# Mutating a nanobody against a GntR family regulator

The target was a GntR family transcriptional regulator from Bacillota, or possibly one domain of that protein. Its site combined helical surface with neighbouring loops. All structures and outcomes here were computed by prediction rather than measured, and real binding may differ.

Target sequence: MFQVDIRSRIPIYEQMYENIRRLILEGHIKEDEQLPSIRELASLLTVNPNTILKAFKQLEQDGYIYALQGRGNFAKKLDVVYRNQEIEGVKKKLKETILEAKLLNIPIETLMDLLKDAYKRGGNQ

Starting nanobody (VHH) sequence: DVQLVESGGGLVQPGGSLRLSCAASESIDKLELMAWYRQGPGEQRELVAVIASKYFINYADSVKGRFTISRDNAKNMVYLLMSNLRPEDTAVYYCNRKKKEPWGQGTQVTVSS

Predicted structure:
């Protein structure tokens, strides 16, 4: 669900960026699906259109949307290379955490059980 | 011009639920903002909820977590599911395209013991 909190310390444009990015990555907004216009989103949220424009420019720069002049903004096909880079980032963080667990002498069996429980719990969500 | 007709209002006890419907006479652009407003006795009309699409929705603070706006573009319908209703929700509810006039007749919601 798209949510913006005007009382948050996080700037509205950053909230918009992250919410739209998440909706695209999670597959809720499909490839080539048209997004609401900058003016519609500004009216929806009662914010300055330049705030929306800033978020859309960043989304376009980061490869999540594309603009067609006179037609609007659209969700971009997720790049396989980009997804692989995200996966490698997660693997790196996991490896670092595993090394810390080894320093604490956490048995491998305990780590394996944690992993199985996490996937089981995630699969139920 | 598109005609919008509100329905589904009624008398309900506090804590109850109602679903309001808004029927459009013709297709509305799937990304055009559709909204519910309300006007209580002697009060100004206030925005309750606005929807551009399934994931692009905003609510007035007074109704967040209790009301759900949705739309069905295939049926030319906009809905407002109201739950955990309070006496202060008593009002005539109007459906409109956020940027457009005129207003329809509305549908009365009364929350009373």
């Amino acid at each position: 669900m798209f949510q913006v909190d005007i009382r948050s310390r996080i700037p509205i444009y950053e909230q918009m960026y992250e919410n739209i990015r998440r909706l695209i990555l999670e597959g809720h907004i499909k490839e080539d699906e048209q997004l609401p216009s900058i003016r519609e989103l500004a009216s929806l949220l009662t914010v300055n259109p330049n705030t929306i424009l800033k978020a859309f420019k960043q989304l376009e720069q980061d490869g999540y949307i594309y603009a067609l002049q006179g037609r609007g903004n659209f969700a971009k096909k997720l790049d396989v290379v980009y997804r692989n880079q995200e996966i490698e980032g997660v693997k790196k963080k996991l490896k670092e955490t595993i090394l810390e667990a080894k320093l604490l002498n956490i048995p491998i069996e305990t780590l394996m059980d944690l992993l199985k429980d996490a996937y089981k719990r995630g699969g139920n969500q | 011009d598109v005609q919008l007709v509100e329905s589904g209002g009624g008398l309900v006890q506090p804590g109850g639920s109602l679903r309001l419907s808004c029927a459009a006479s013709e297709s509305i652009d799937k990304l055009e903002l559709m909204a519910w407003y309300r006007q209580g006795p002697g009060e100004q009309r206030e925005l309750v909820a606005v929807i551009a699409s399934k994931y692009f929705i905003n609510y007035a603070d007074s109704v967040k977590g209790r009301f759900t706006i949705s739309r069905d573009n295939a049926k030319n319908m906009v809905y407002l599911l109201m739950s955990n209703l309070r006496p202060e929700d008593t009002a005539v509810y109007y459906c409109n395209r956020k940027k457009k006039e005129p207003w329809g007749q509305g549908t009365q919601v009364t929350v009373s013991s």

Residues were numbered sequentially along each chain, without an antibody numbering scheme. On the target, the helical part of the site included Ile20, Leu23, Glu40, Leu41, Ser43, Leu44 and Leu45. Loops supplied Phe2, Arg7, His28, Ile29, Gln34, Leu35, Pro36 and Thr46.

Each round mutated the template, meaning the leading design at that point, and was judged against it. The starting nanobody was the first template.

## The CDR1 and CDR2 face

Round 1 introduced L33K in CDR1, and the modelled interaction got much weaker. The binder's Leu33 had rested against the target's Glu40, Ser43 and Leu44. Lysine might seem a natural partner for Glu40, but the variant could not be placed reliably on the target. Exchanging a compact hydrophobic group for a long, charged one probably cost more beside Leu44 than a salt bridge could repay.

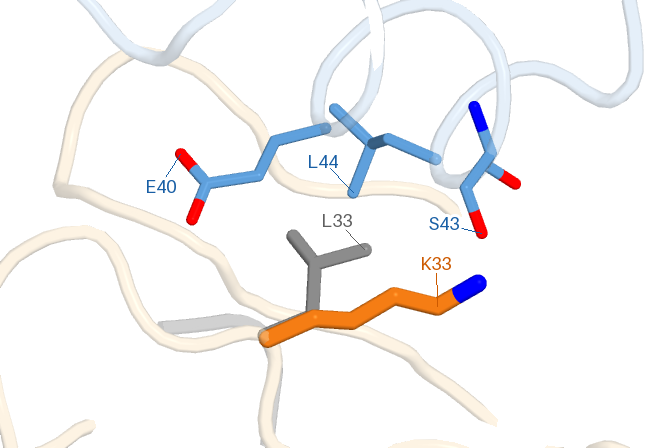
L33K laid onto the template's pose near the target's Glu40, Ser43 and Leu44, with the old side chain gray, the new one orange and target residues blue. Only one of the repeated predictions is pictured each time, with dashes for its possible hydrogen bonds; some don't hold up in repeat predictions, and the text doesn't count them.

Round 2 combined L31V in CDR1 with A52E in CDR2 and gave a far poorer predicted binder. The binder's Leu31 had touched the target's Gln34 and Pro36, and Ala52 had also met Pro36. No dependable arrangement emerged for the variant. Valine shortens the reach to this loop, while glutamate brings charge to a nonpolar contact, so either could have been responsible.

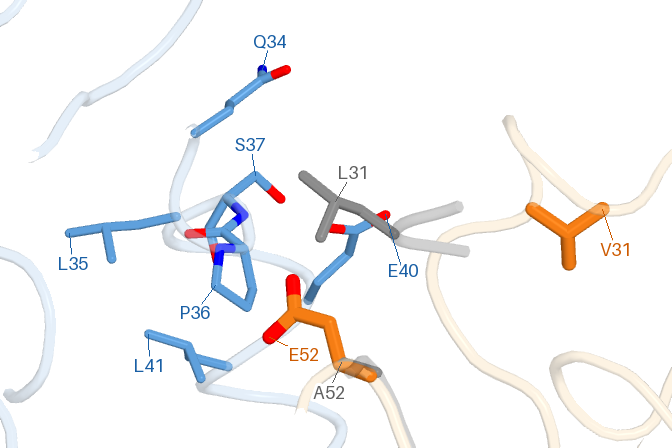
L31V and A52E laid onto the template's pose, with target residues Gln34 to Leu41.

With V50D, Y55L and K99R in round 3, predicted affinity fell sharply. In the binder's CDR2, Val50 had covered the target's Leu44. Tyr55 had lain against the target's Leu23 and His28, hydrogen bonding to His28 and, backbone to backbone, to Phe2. Lys99 in CDR3 had only grazed the target's Ser43. The variant's position was uncertain. Aspartate against a leucine was a plausible culprit, though the mutations were not separated.

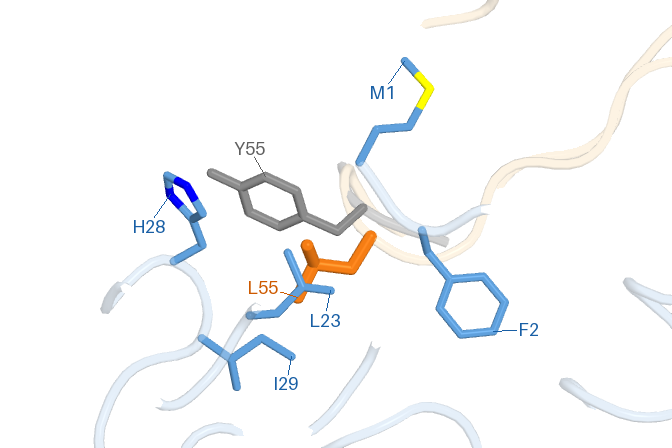
Y55L laid onto the template's pose near the target's Phe2, Leu23, His28 and Ile29.

Round 4 paired L31Y with N58Y, and the predicted effect was strongly negative. The binder's Asn58, in CDR2, had touched the target's Leu44 and hydrogen bonded to its backbone. A much larger tyrosine would struggle to reproduce that geometry. However, the prediction settled on no clear binding mode, and the tyrosine replacing Leu31 could not be judged separately.

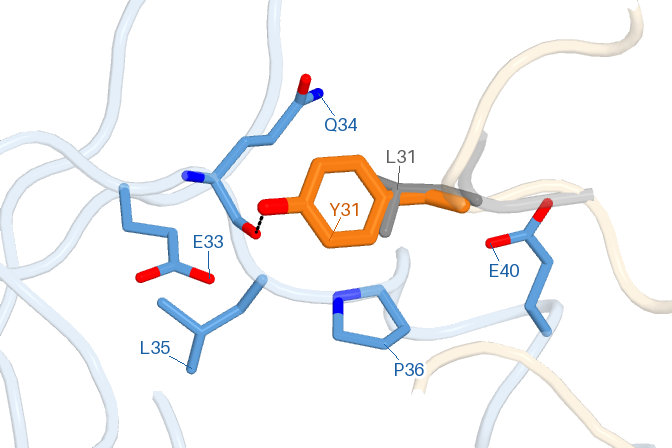
L31Y near the target's Gln34, Leu35, Pro36 and Glu40.

In round 5, L33R was predicted to impair binding severely. As with lysine, no trustworthy complex replaced the leucine's contacts with the target's Glu40, Ser43 and Leu44. Both basic residues had now been tried alone, suggesting that a nearby acid was not enough to accommodate a long, charged side chain here.

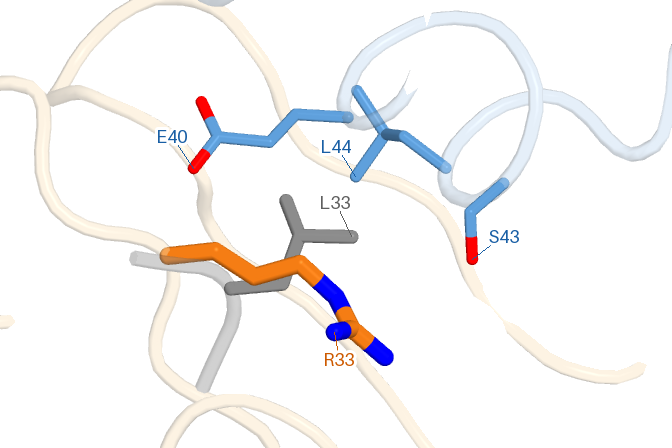
L33R beside the target's Glu40, Ser43 and Leu44.

## The hydrophobic patch facing CDR2

Round 6 brought together L31V, Y55F and F56N, and the modelled interaction weakened greatly. The binder's Phe56 had nestled among the target's Phe2, Ile20, Ile29, Leu35, Pro36 and Leu41. Small, polar asparagine is a poor match for such oily surroundings, and Y55F also removed the hydroxyl of the neighbouring tyrosine. The variant had no reliable placement from which to read new contacts.

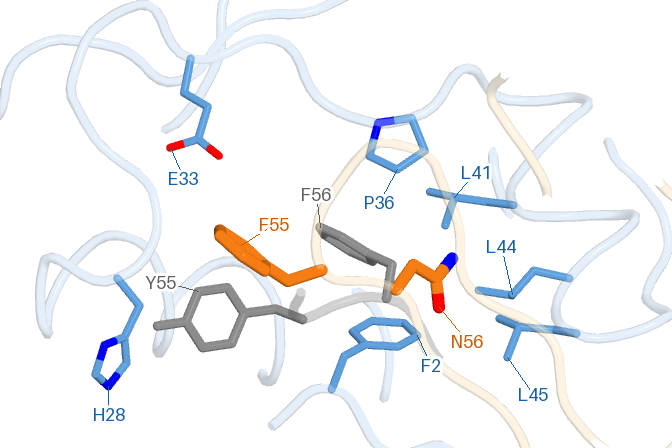
F56N and Y55F laid onto the template's pose near the target's Phe2, His28, Pro36, Leu41 and Leu44.

Round 7 made only Y55F and F56N, which again produced a much poorer predicted binder. Its placement was equally unresolved, so L31V had not been needed for the loss. Removing the Phe56 ring from the hydrophobic patch seemed the likelier cause, as it was the more drastic chemical change, but this remained an inference.

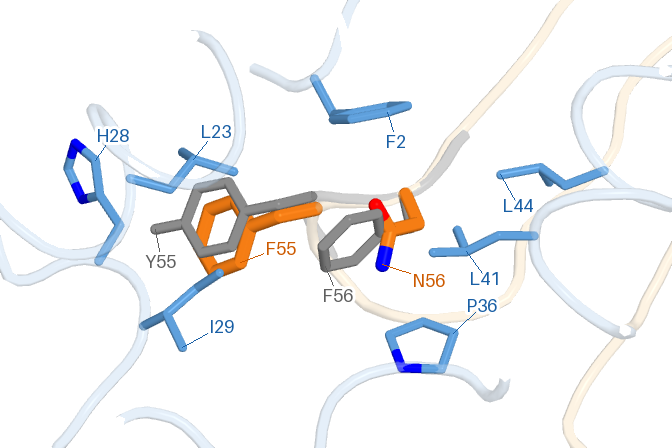
F56N and Y55F laid onto the template's pose, with the target's Phe2, Leu23, His28, Ile29, Pro36 and Leu41.

## The rim near Pro36, Glu40 and His28

In round 8, L31H and K99G were introduced, and predicted affinity rose. The binder's residue 31 left the target's Gln34 and Pro36 to lie against Glu40 and hydrogen bond with it, as a histidine ring readily can. Gly99 had no consistent target contact, and the binder's Ala52 lost touch with Pro36. The new polar contact may have helped, but glycine could also have altered the shape of CDR3. Both mutations entered the template.

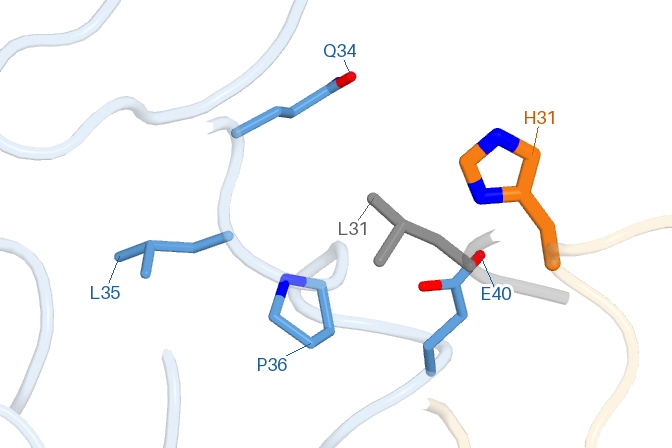
L31H near the target's Gln34, Leu35, Pro36 and Glu40.

Y55I, in round 9, left predicted affinity essentially unchanged. In this template the binder's Tyr55 leaned on the target's Leu23 and His28. Isoleucine kept the Leu23 contact, gave up His28 and formed a backbone hydrogen bond with the target's Phe2. An aromatic ring therefore seemed dispensable when another hydrophobic group could reach Leu23. The template retained tyrosine.

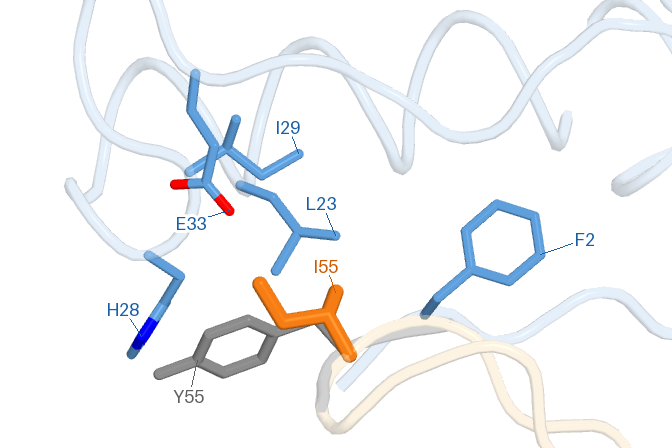
Y55I near the target's Phe2, Leu23, His28 and Ile29.

## Along the Leu44 helix

Round 10 tested L33V with N58D, and the predicted effect was negative. The binder's Val33 still met the target's Leu44, but touched Glu40 in place of Ser43. Asp58 lost the hydrogen bond to the Leu44 backbone and only brushed the target's Val4 and Leu45. Elsewhere, the binder's His31 lost its hydrogen bond to Glu40 while reaching Gln34, and Ala52 regained Pro36. Unlike asparagine, charged aspartate cannot donate a hydrogen bond to a backbone carbonyl, which might explain the result, although valine could have contributed.

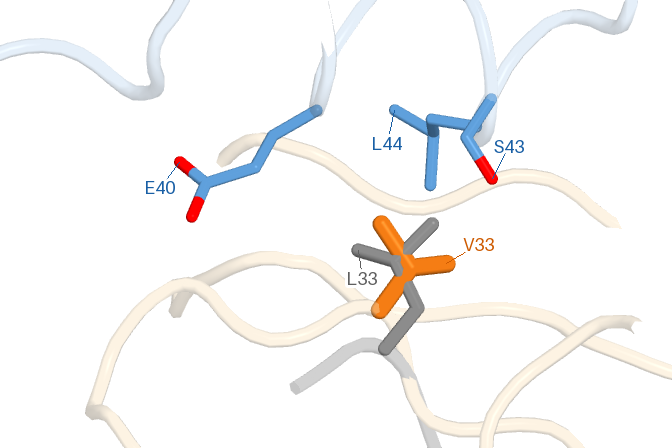
L33V beside the target's Glu40, Ser43 and Leu44.

Round 11 made I57T in CDR2, and the modelled interaction got stronger. Both isoleucine and threonine made only glancing contact with the target's Phe2 and Leu44, so the contacts did not explain the gain. Thr57 was carried into the template.

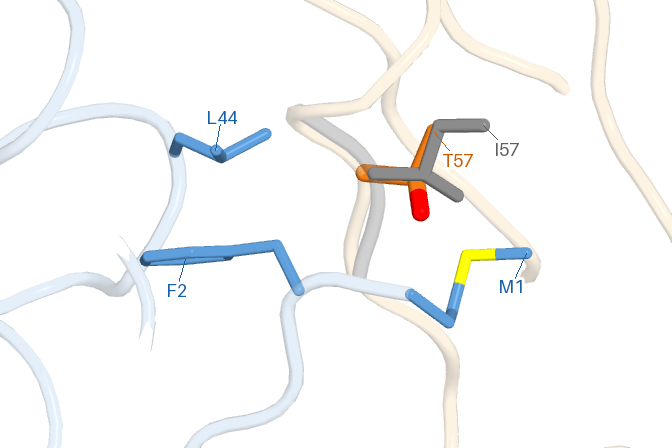
I57T near the target's Met1, Phe2 and Leu44.

After L33F in round 12, predicted affinity dropped steeply. The binder's Leu33 had again been lying against the target's Glu40, Ser43 and Leu44, and the phenylalanine variant found no convincing fit. Hydrophobicity alone was thus insufficient. Together with lysine and arginine, this suggested limited room against the helix for anything longer or bulkier than leucine.

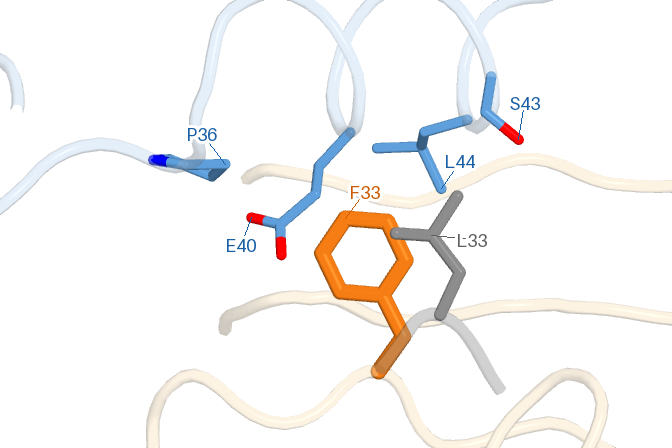
L33F near the target's Pro36, Glu40, Ser43 and Leu44.

## The Gln34 to Pro36 loop and its surroundings

Round 13 combined D29G in CDR1 with E101D in CDR3, and the predicted effect was about neutral. Neither binder position held a lasting contact with the target, before or after. The binder's His31 nevertheless shifted from the target's Glu40 to Gln34 and Leu35, hydrogen bonding to the Gln34 backbone. The bond to Glu40 was apparently replaceable. The template stayed the same.

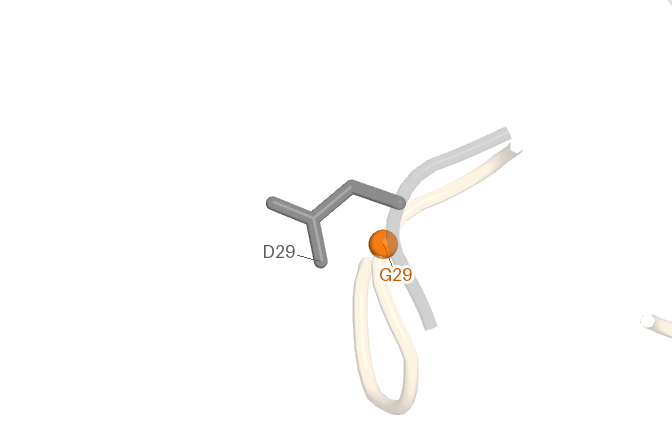
D29G, with no target residue close enough to be drawn.

V50I and F56W, in round 14, were predicted to impair binding greatly. The binder's Ile50 still touched the target's Leu44. Trp56 kept the phenylalanine's contacts with the target's Phe2, Ile20, Ile29, Pro36 and Leu41, and added Leu35. The contacts therefore did not account for the loss. Both side chains had grown, so crowding was possible, but neither could be singled out.

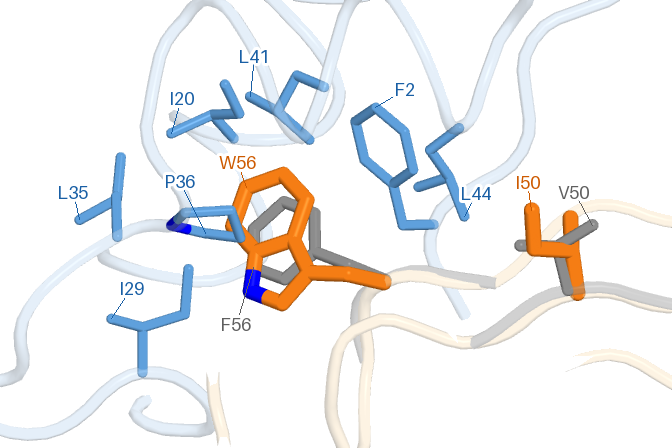
F56W and V50I with the target's Phe2, Ile20, Ile29, Leu35, Pro36, Leu41 and Leu44.

Round 15 joined D29G, H31F and E101D and yielded a better predicted binder. The binder's Phe31 gave up the histidine's hydrogen bond to the target's Glu40 but stayed against that residue, while spreading across Gln34, Leu35 and Pro36. Gly29 and Asp101 remained without regular target contacts. Since those two mutations had been neutral in round 13, the gain pointed to H31F, at least in their company. A broad nonpolar ring probably suited this surface better than a polar one. All three mutations joined the template.

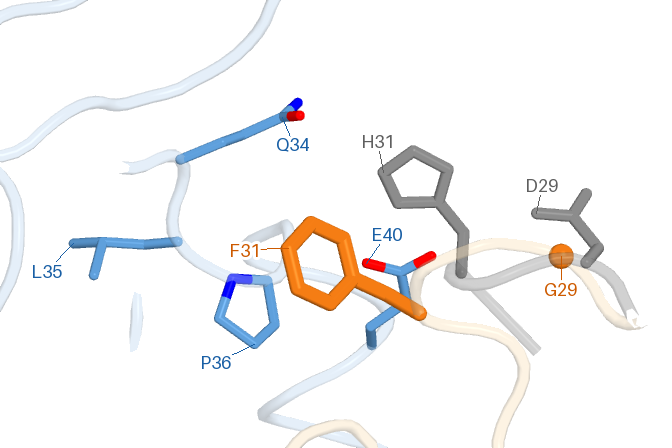
H31F and D29G, with the target's Gln34, Leu35, Pro36 and Glu40.

In round 16, Y55R made the modelled interaction weaker. The binder's Arg55 stayed against the target's His28 but lost the tyrosine's contact with Leu23. Isoleucine had done the reverse without penalty, which suggested that hydrophobic cover of Leu23 mattered more than touching His28. The added charge may also have been unwelcome. Tyr55 was kept.

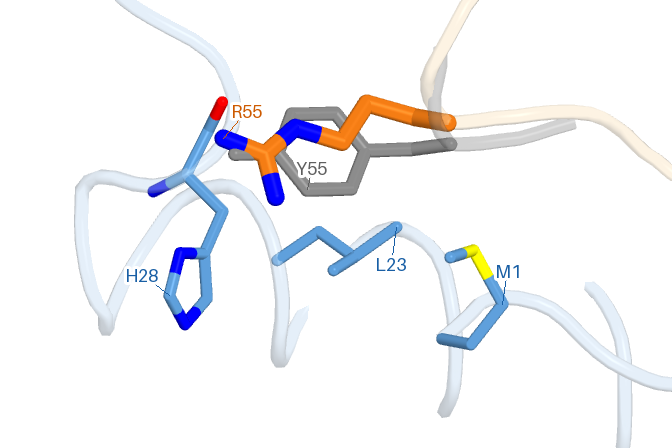
Y55R near the target's Met1, Leu23 and His28.

## The whole interface

The best design was the template from round 15, which differed from the start by D29G, L31F, I57T, K99G and E101D. It was a far better predicted binder than the starting nanobody, although confidence in its modelled interface was only moderate.

Final nanobody sequence: DVQLVESGGGLVQPGGSLRLSCAASESIGKFELMAWYRQGPGEQRELVAVIASKYFTNYADSVKGRFTISRDNAKNMVYLLMSNLRPEDTAVYYCNRKGKDPWGQGTQVTVSS

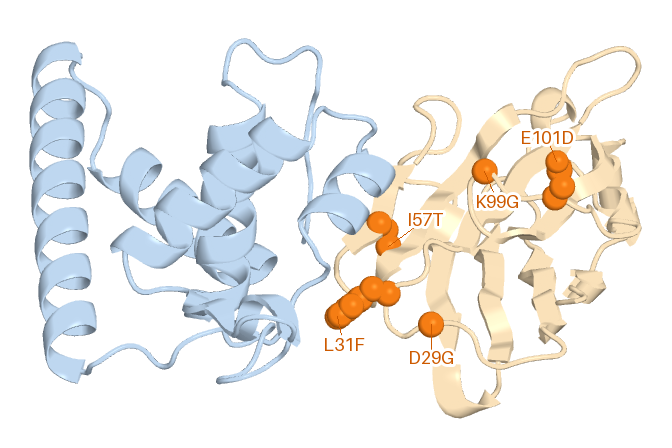
The final complex, with the target pale blue, the binder pale orange and side chains that differ from the start shown as orange spheres.

For this target, the predictions favored a hydrophobic centre with well-matched side chain sizes. The binder's Phe56 occupied the patch formed by the target's Phe2, Ile20, Ile29, Leu35, Pro36 and Leu41. Position 31 did best with phenylalanine spanning the target's Gln34 to Pro36 loop and Glu40. Position 55 suited a hydrophobic residue that reached the target's Leu23, either tyrosine or isoleucine. The binder's compact Leu33 and Val50 covered the target's Leu44, and threonine was preferred to isoleucine at position 57 for unclear reasons.

Polar contacts completed the modelled interface. The binder's Asn58 hydrogen bonded to the backbone of the target's Leu44, and its Lys98 to the target's Thr46 and the Ser43 backbone. Framework Asp61 formed a salt bridge with the target's Arg7. Lys98 and Asp61 were never mutated, so their importance was untested.

The predictions argued most directly against lysine, arginine or phenylalanine at binder position 33, and arginine at 55. Replacing Val50, Phe56 or Asn58, or placing glutamate at 52, also accompanied predicted losses, though always alongside other mutations. Overall, they favored preserving the snug nonpolar centre and its flanking hydrogen bonds while extending aromatic contact over the target's Pro36 loop.